Student: Which surface of the target does this nanobody cover? The target is the probable Fe(2+)-trafficking protein of Stenotrophomonas maltophilia.

Target sequence: MPRTVFCQYEQRDAEGLDFVPYPGELGQRIFNNIGKQAWAAWLAHQTMLINENRLSPRTPEHRAFLEGELVKFLFEKDAQKPAGFTPEA

Starting nanobody: EVQLVESGGRLVRTGGSLRLSCAASGSTDSIEQMGWFRQAPGKEREVVALINADGTTTWHADFVKGRFTISRDNAKNTVYLQMNSLKPEDTAVYYCAAALMAGEDYYWGQGTQVTVSS

This is the structural model for those sequences.
């Protein structure tokens, strides 16, 4: 179990998650490449998306949307936002 | 509030099969994923399998791949762990777990004991 990972979101070494946080290959990718603070930031962003779009994780189309947004947020350059975008701040 | 109740754990022989059940109740609409964890005496709790809210995406730890299958009945908010080809090293307390959509702490069941004899 990694305790330190090179976090792709923060672009630095960070404390890693305690275990795989998500099913599928995506969960393994997150576990290997994303720190705890980055994951917490995604969870806050996810909450905003769910509330704004009235999403349900039980609906396949909504889950696919959220997973697409997760990948953009954590792994793509445009998703590396300062803390100022925090819907629950 | 979410409550998780496991059932189905018992003593089985090596090579045997067992199905665990976990019923979720309460505020189940906010559950983002469910899973099974296990803890053997003197060892840390470890993730066995995960399943998403609608049952379409799963993950299984390498030490159970090909032997254990997680599934769920969406209508009942119930997840299952089908355990085949059981080995003595699978002996553990198995816990059902749920992660909420809002990033809150995991909810845990009380655990169900699985014992695999030689």
């Amino acid at each position: 179990m990694p305790r330190t990972v090179f976090c792709q979101y923060e672009q630095r070494d960070a404390e890693g998650l305690d275990f795989v946080p998500y099913p599928g290959e995506l969960g393994q990718r997150i576990f290997n490449n994303i720190g705890k603070q980055a994951w917490a930031a995604w969870l806050a962003h996810q909450t905003m998306l769910i509330n704004e779009n009235r999403l349900s994780p039980r609906t396949p189309e909504h889950r696919a949307f959220l997973e697409g947004e997760l990948v953009k947020f954590l792994f793509e350059k445009d998703a590396q936002k300062p803390a100022g975008f925090t819907p629950e701040a | 509030e979410v409550q998780l109740v496991e059932s189905g754990g018992r003593l089985v022989r090596t090579g045997g099969s067992l199905r665990l059940s976990c019923a979720a109740s309460g505020s189940t609409d906010s559950i983002e994923q469910m899973g099974w964890f296990r803890q053997a005496p003197g060892k840390e709790r470890e993730v066995v399998a995960l399943i998403n809210a609608d049952g379409t995406t799963t993950w299984h730890a390498d030490f159970v791949k090909g032997r254990f299958t997680i599934s769920r009945d969406n209508a009942k908010n119930t997840v299952y762990l089908q355990m085949n080809s059981l080995k003595p090293e699978d002996t553990a307390v198995y816990y059902c777990a749920a992660a909420l959509m809002a990033g809150e702490d995991y909810y845990w069941g009380q655990g169900t004991q699985v014992t695999v004899s030689s």

Tutor: It covers the target's loops at Phe19 to Gly24 and Leu55 to Arg58, plus nearby helices. Every structure and binding verdict here comes from computation rather than experiment. Numbering is sequential along each chain, not by an antibody scheme, and residues are the binder's unless marked as the target's.

Student: Would tyrosines in place of Ile51 and Asp54, in CDR2, improve, impair or maintain binding?

Tutor: Ile51 grazes target Pro23, and Asp54 forms a salt bridge with target Arg63. The pair likely impairs binding, so the start remains the working design. The mutant cannot be placed reliably on the target. Losing the charge pairing may hurt, but neither substitution is tested alone.

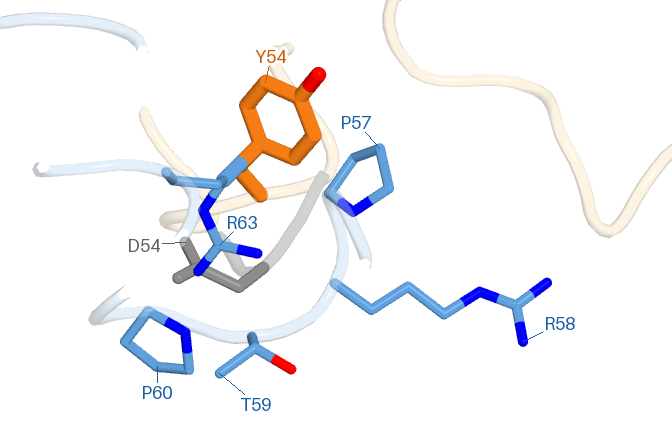
Tyrosine (orange) in place of Asp54 (gray), with target residues in blue, including Arg58, Pro60 and Arg63. These views use one predicted model apiece and draw its polar contacts as dashes; only those that persist from model to model count as bonds in the text.

Student: In which direction does valine in place of Gln33 push binding?

Tutor: Gln33, in CDR1, hydrogen bonds to the backbone of target Pro21. Predicted binding moves upward, and Val33 joins the working design. Valine rests against target Tyr22 and Pro23, whose rings probably reward nonpolar contact more than the old bond.

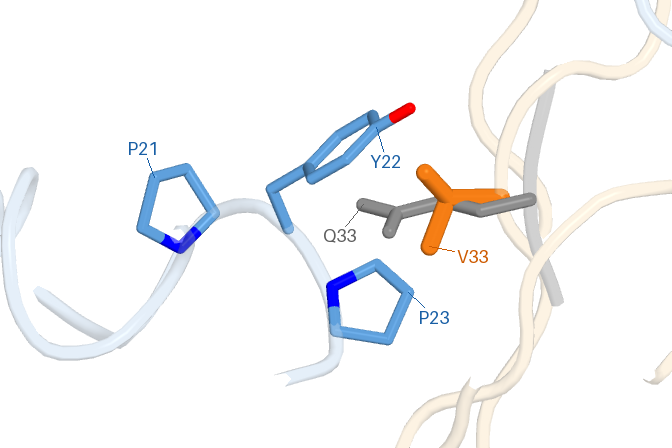
Valine in place of Gln33, beside target Pro21, Tyr22 and Pro23.

Student: Do leucine in place of Ile51 and phenylalanine in place of Trp59 favour or disfavour binding?

Tutor: Ile51 skims target Pro23, while Trp59, also in CDR2, covers target Val20 and Pro23 and hydrogen bonds to target Gln28. The pair is predicted to disfavour binding and is dropped. Leu51 stays peripheral and Phe59 touches the same partners, but it lacks the ring NH for that bond, which may contribute. Elsewhere, Asn52 gains contact with target Pro23 and Leu50 loses target Tyr22.

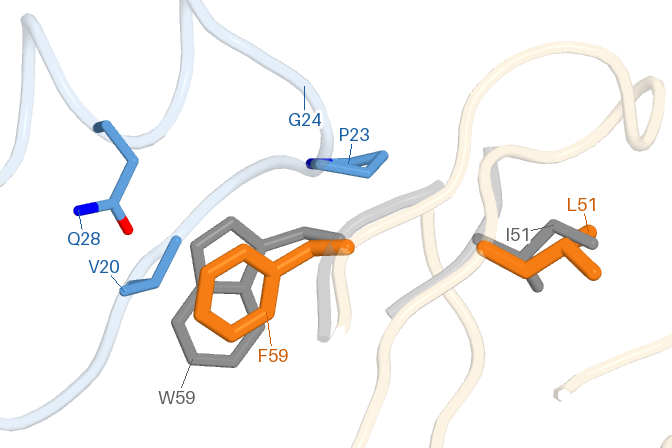
Phenylalanine in place of Trp59 and leucine in place of Ile51, with target Val20, Pro23 and Gln28.

Student: What is your estimate for tyrosine in place of Asn52?

Tutor: This CDR2 asparagine only brushes target Pro23 and Arg63. The substitution likely impairs binding greatly, so Asn52 stays. No dependable bound structure emerges to explain why tyrosine fares poorly in this particular design.

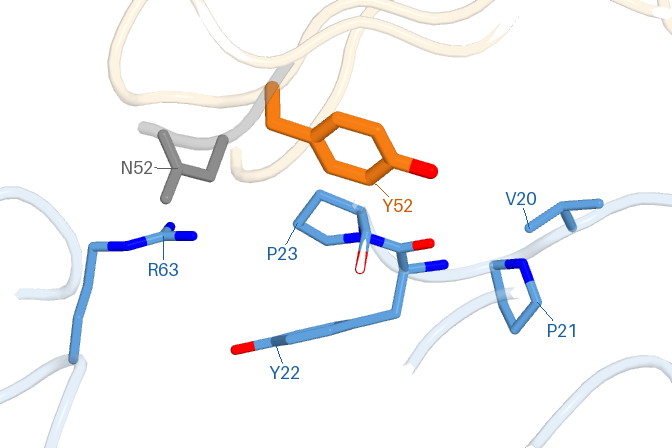
Tyrosine in place of Asn52, near target Tyr22, Pro23 and Arg63.

Student: Which way does binding go with glutamine in place of Asp29 and arginine in place of Asn52?

Tutor: Asp29, in CDR1, makes a salt bridge with target Arg58, and Asn52 lies at the fringe of target Pro23 and Arg63. The prediction goes sharply downward, and neither is kept. The binding geometry is uncertain, but removing negative charge and adding positive charge near the target's arginines plausibly hurts.

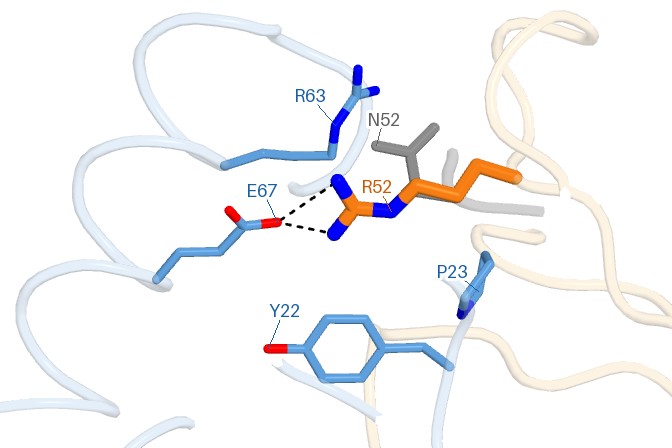
Arginine in place of Asn52, with target Tyr22, Pro23, Arg63 and Glu67.

Student: Is binding favoured by glycine in place of Glu32 with proline in place of Ile51?

Tutor: Glu32, in CDR1, leans on target Tyr22 and hydrogen bonds to target Gln46; Ile51 hardly reaches target Pro23. Modelled binding is disfavoured, and both are left behind. The mutant has no trustworthy placement. Glycine removes a contacting side chain and proline restricts the backbone, so either could be responsible.

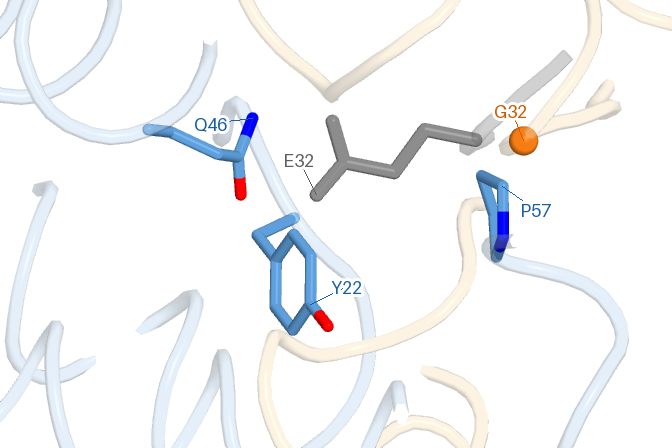
Glycine in place of Glu32, laid onto the earlier pose with target Tyr22, Gln46 and Pro57.

Student: Would arginine in place of Asp54 and proline in place of Ala102 improve, impair or maintain binding?

Tutor: Asp54 pairs with target Arg63, and Ala102, in CDR3, grazes target Thr47. They likely impair it and are not adopted. Arg54 scarcely meets target Arg63. Pro102 reaches target Tyr22, but Glu32 loses that contact, and Met101 loses its backbone hydrogen bond to target Gln46. Turning a salt bridge into like charges is one plausible cost.

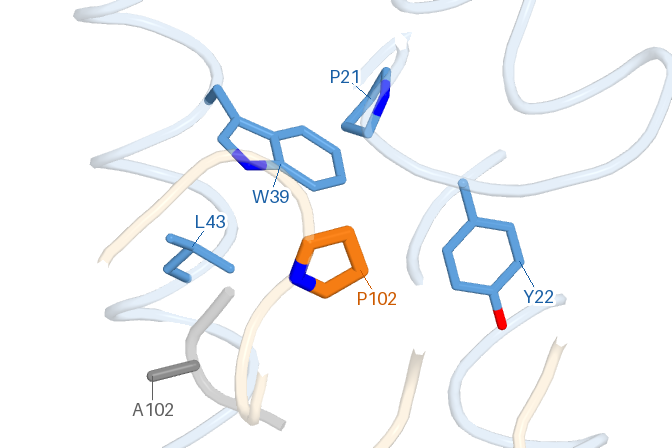
Proline in place of Ala102, with the old binder laid onto the new pose near target Pro21, Tyr22, Trp39 and Leu43.

Student: Where does aspartate in place of Gly103 push binding?

Tutor: Gly103, in CDR3, lightly touches target Leu43. Predicted binding stays about level, and glycine remains. Aspartate finds no lasting partner, probably leaving its charge little to do. The Met101 backbone bond to target Gln46 disappears without evident cost.

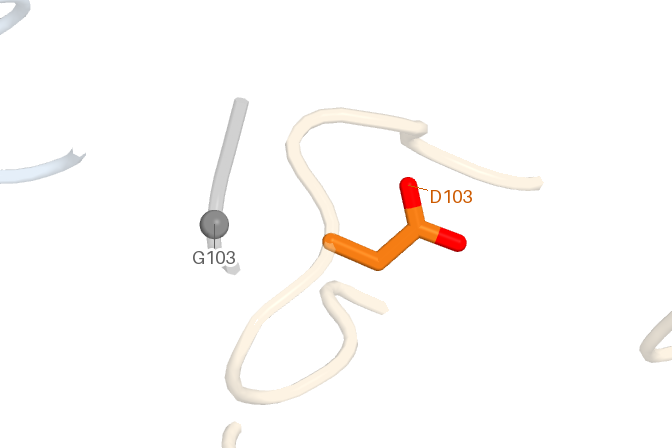
Aspartate in place of Gly103, with the old binder laid onto the new pose and no target residue close enough to draw.

Student: Does aspartate in place of Asn52 favour or disfavour binding?

Tutor: Asn52 has only glancing contact with target Pro23 and Arg63. The substitution is expected to do neither and is not kept. Asp52 just brushes target Pro23 and makes no salt bridge with target Arg63, which may be why the charge adds nothing.

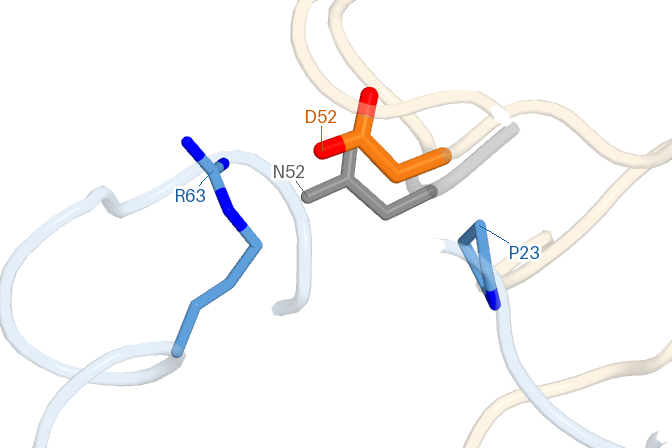
Aspartate in place of Asn52, with target Pro23 and Arg63.

Student: How would you estimate serine in place of Thr57 together with arginine in place of Ala99?

Tutor: Thr57, in CDR2, sits against target Pro23, while Ala99, in CDR3, has no persistent contact. The pair likely improves binding, and both enter the working design. Ser57 keeps its contact, and Arg99 hydrogen bonds to the backbone of target Pro21. Ala102 takes over Met101's backbone bond to target Gln46, and Val47 leaves target Phe19. Arginine's reach could explain the gain, though its share is not isolated.

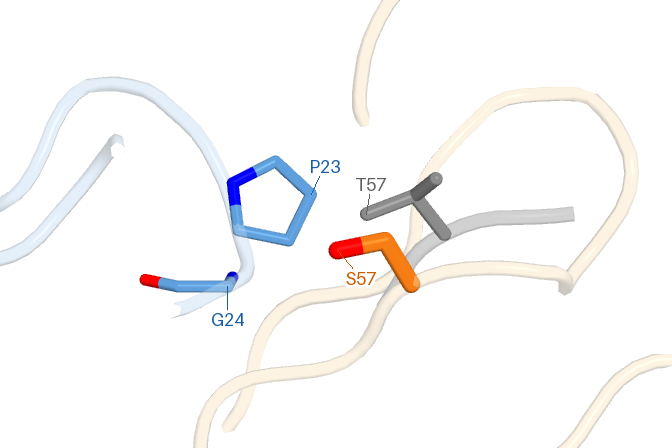
Serine in place of Thr57, beside target Pro23 and Gly24.

Student: In which direction does lysine in place of Glu32 move binding?

Tutor: Glu32 still contacts target Tyr22 and hydrogen bonds to target Gln46. Computed binding falls steeply, so glutamate stays. No convincing complex emerges. Lysine cannot accept a hydrogen bond with its charged side chain, and its positive charge may suit this arginine-bearing surface poorly.

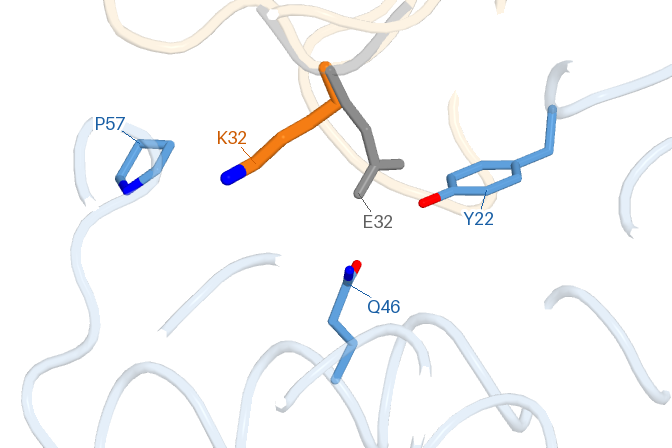
Lysine in place of Glu32, laid onto the earlier pose with target Tyr22, Gln46 and Pro57.

Student: Do leucines in place of Ile51 and Ala102 favour binding or disfavour it?

Tutor: Ile51 skims target Pro23, and Ala102's backbone bonds to target Gln46. They strongly disfavour it in the prediction and are discarded. Leu51 remains marginal, while Leu102 presses against target Thr47 and Ile50. The backbone bond to target Gln46 reverts to Met101, and Glu32 loses its own bond there. The added bulk may shift CDR3, although Leu51 also appears in an earlier losing pair.

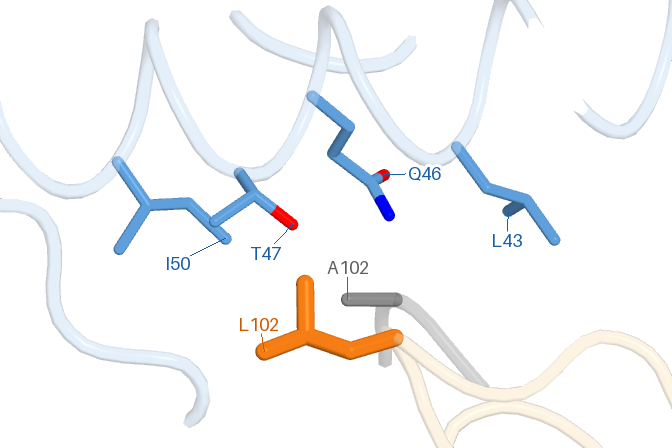
Leucine in place of Ala102, with target Leu43, Gln46, Thr47 and Ile50.

Student: Would methionine in place of Ser57 improve, impair or maintain binding?

Tutor: Ser57 lies against target Pro23. Methionine likely maintains binding, and serine is retained. The longer side chain also reaches target Tyr22 and Glu67, but the cost of ordering it may cancel that benefit.

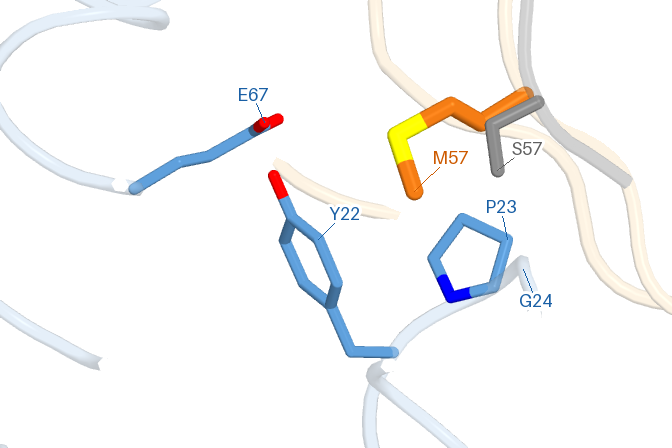
Methionine in place of Ser57, with target Tyr22, Pro23 and Glu67.

Student: Which way do tyrosine in place of Asn52 and glutamate in place of Gly103 push binding?

Tutor: Asn52 grazes target Pro23, and Gly103 grazes target Leu43. The prediction moves upward, and both join the working design. Tyr52 settles against target Tyr22, Pro23 and Arg63, while Glu103 stays peripheral. Glu32 switches its hydrogen bond from target Gln46 to target Tyr22 and meets target Pro57, and Asp54 reaches target Arg58. Leu50 loses target Val20, and Ser57 loses target Pro23.

The ring appears to fill useful space, yet the same tyrosine alone fares far worse in the earlier design. Its value probably depends on Ser57, Arg99 or Glu103, and these mutants cannot say which.

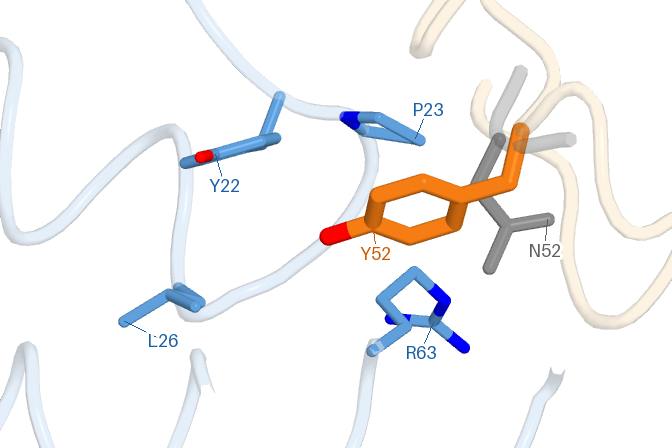
Tyrosine in place of Asn52, with target Tyr22, Pro23, Leu26 and Arg63.

Student: Is alanine in place of Val33 favourable or unfavourable?

Tutor: Val33 nestles against target Tyr22 and Pro23. Alanine is predicted to disfavour binding heavily, so valine stays. Ala33 hardly reaches target Pro23 and Leu50 loses target Tyr22, though Glu104 gains target Leu43. A methyl group seems too small for this spot.

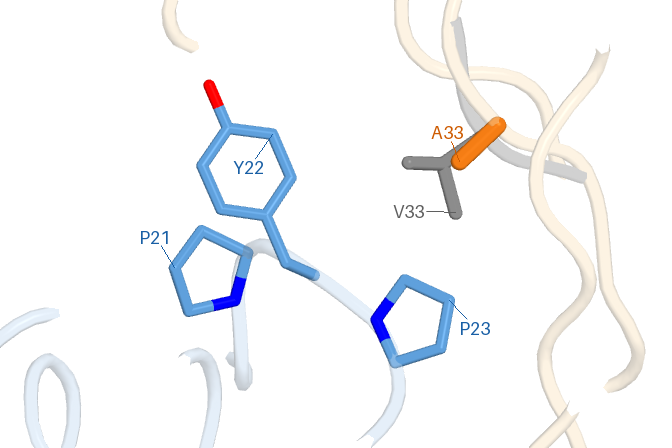
Alanine in place of Val33, beside target Pro21, Tyr22 and Pro23.

Student: What do you estimate for methionine in place of Glu32 and tyrosine in place of Leu50?

Tutor: Glu32 hydrogen bonds to target Tyr22 and touches target Pro57; Leu50, in CDR2, covers target Tyr22 and Pro23. The pair likely impairs binding severely and is set aside. Met32 contacts target Tyr22 and Arg63 without the hydrogen bond. Tyr50 keeps leucine's partners and bonds to the backbone of target Val20, and Tyr52 bonds to target Glu67. However, Asp54 loses target Pro60, Ala102 loses target Gln46 and Trp108 loses target Phe19, suggesting that local gains come at the expense of the wider fit.

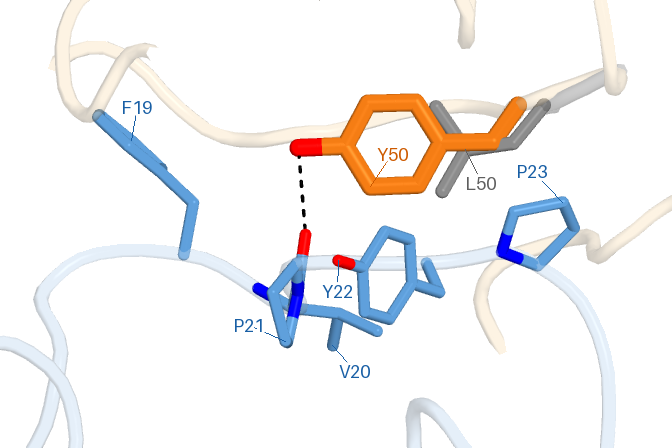
Tyrosine in place of Leu50, with target Phe19 through Pro23.

Student: Where does binding go with alanine in place of Ser30 and phenylalanine in place of Tyr52?

Tutor: Ser30, in CDR1, brushes target Pro57, and Tyr52 rests on target Tyr22, Pro23 and Arg63. Modelled binding goes downward, and neither is adopted. Both new residues keep those contacts, while Leu50 loses target Tyr22. Either missing hydroxyl might matter, but the contacts do not clearly explain the drop.

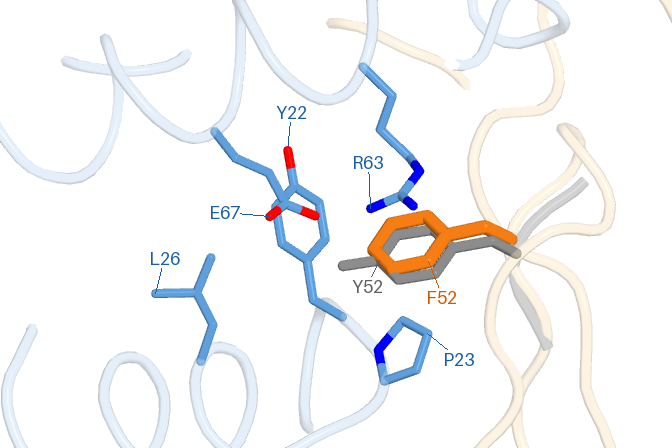
Phenylalanine in place of Tyr52, with target Tyr22, Pro23, Arg63 and Glu67.

Student: Which design ranks highest overall?

Tutor: The one carrying Val33, Tyr52, Ser57, Arg99 and Glu103. Its predicted binding is far better than the start's, and its interface is modelled with moderate confidence.

Its sequence: EVQLVESGGRLVRTGGSLRLSCAASGSTDSIEVMGWFRQAPGKEREVVALIYADGTSTWHADFVKGRFTISRDNAKNTVYLQMNSLKPEDTAVYYCAARLMAEEDYYWGQGTQVTVSS

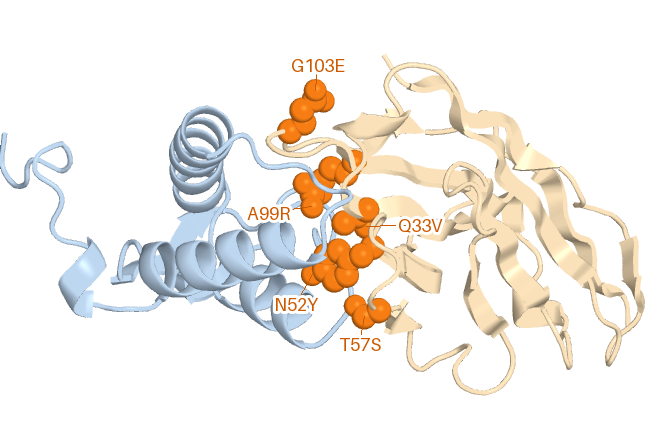
The whole final complex, with the target pale blue, the binder pale orange and side chains that differ from the start as orange spheres.

Student: So what does this target want from a binder?

Tutor: The predictions favour nonpolar cover for target Tyr22 and Pro23: valine at 33, supported by Leu50, Trp59 and, in a suitable background, Tyr52. Phe37, Tyr106 and Trp108 surround target Phe19 with aromatic rings, and Met101 meets target Ile50. The favoured design also has aspartates at 29 and 54 facing target Arg58 and Arg63, glutamate at 32 bonding to target Tyr22, a long hydrogen bond donor at 99 reaching the backbone of target Pro21, and a small residue at 102 whose backbone meets target Gln46.

They argue against lysine at 32 and alanine at 33. Less directly, since the evidence comes from paired substitutions, they discourage positive charge at 52 or 54 and extra bulk at 50 or 102. Added contacts seem to help only when the rest of the interface can accommodate them.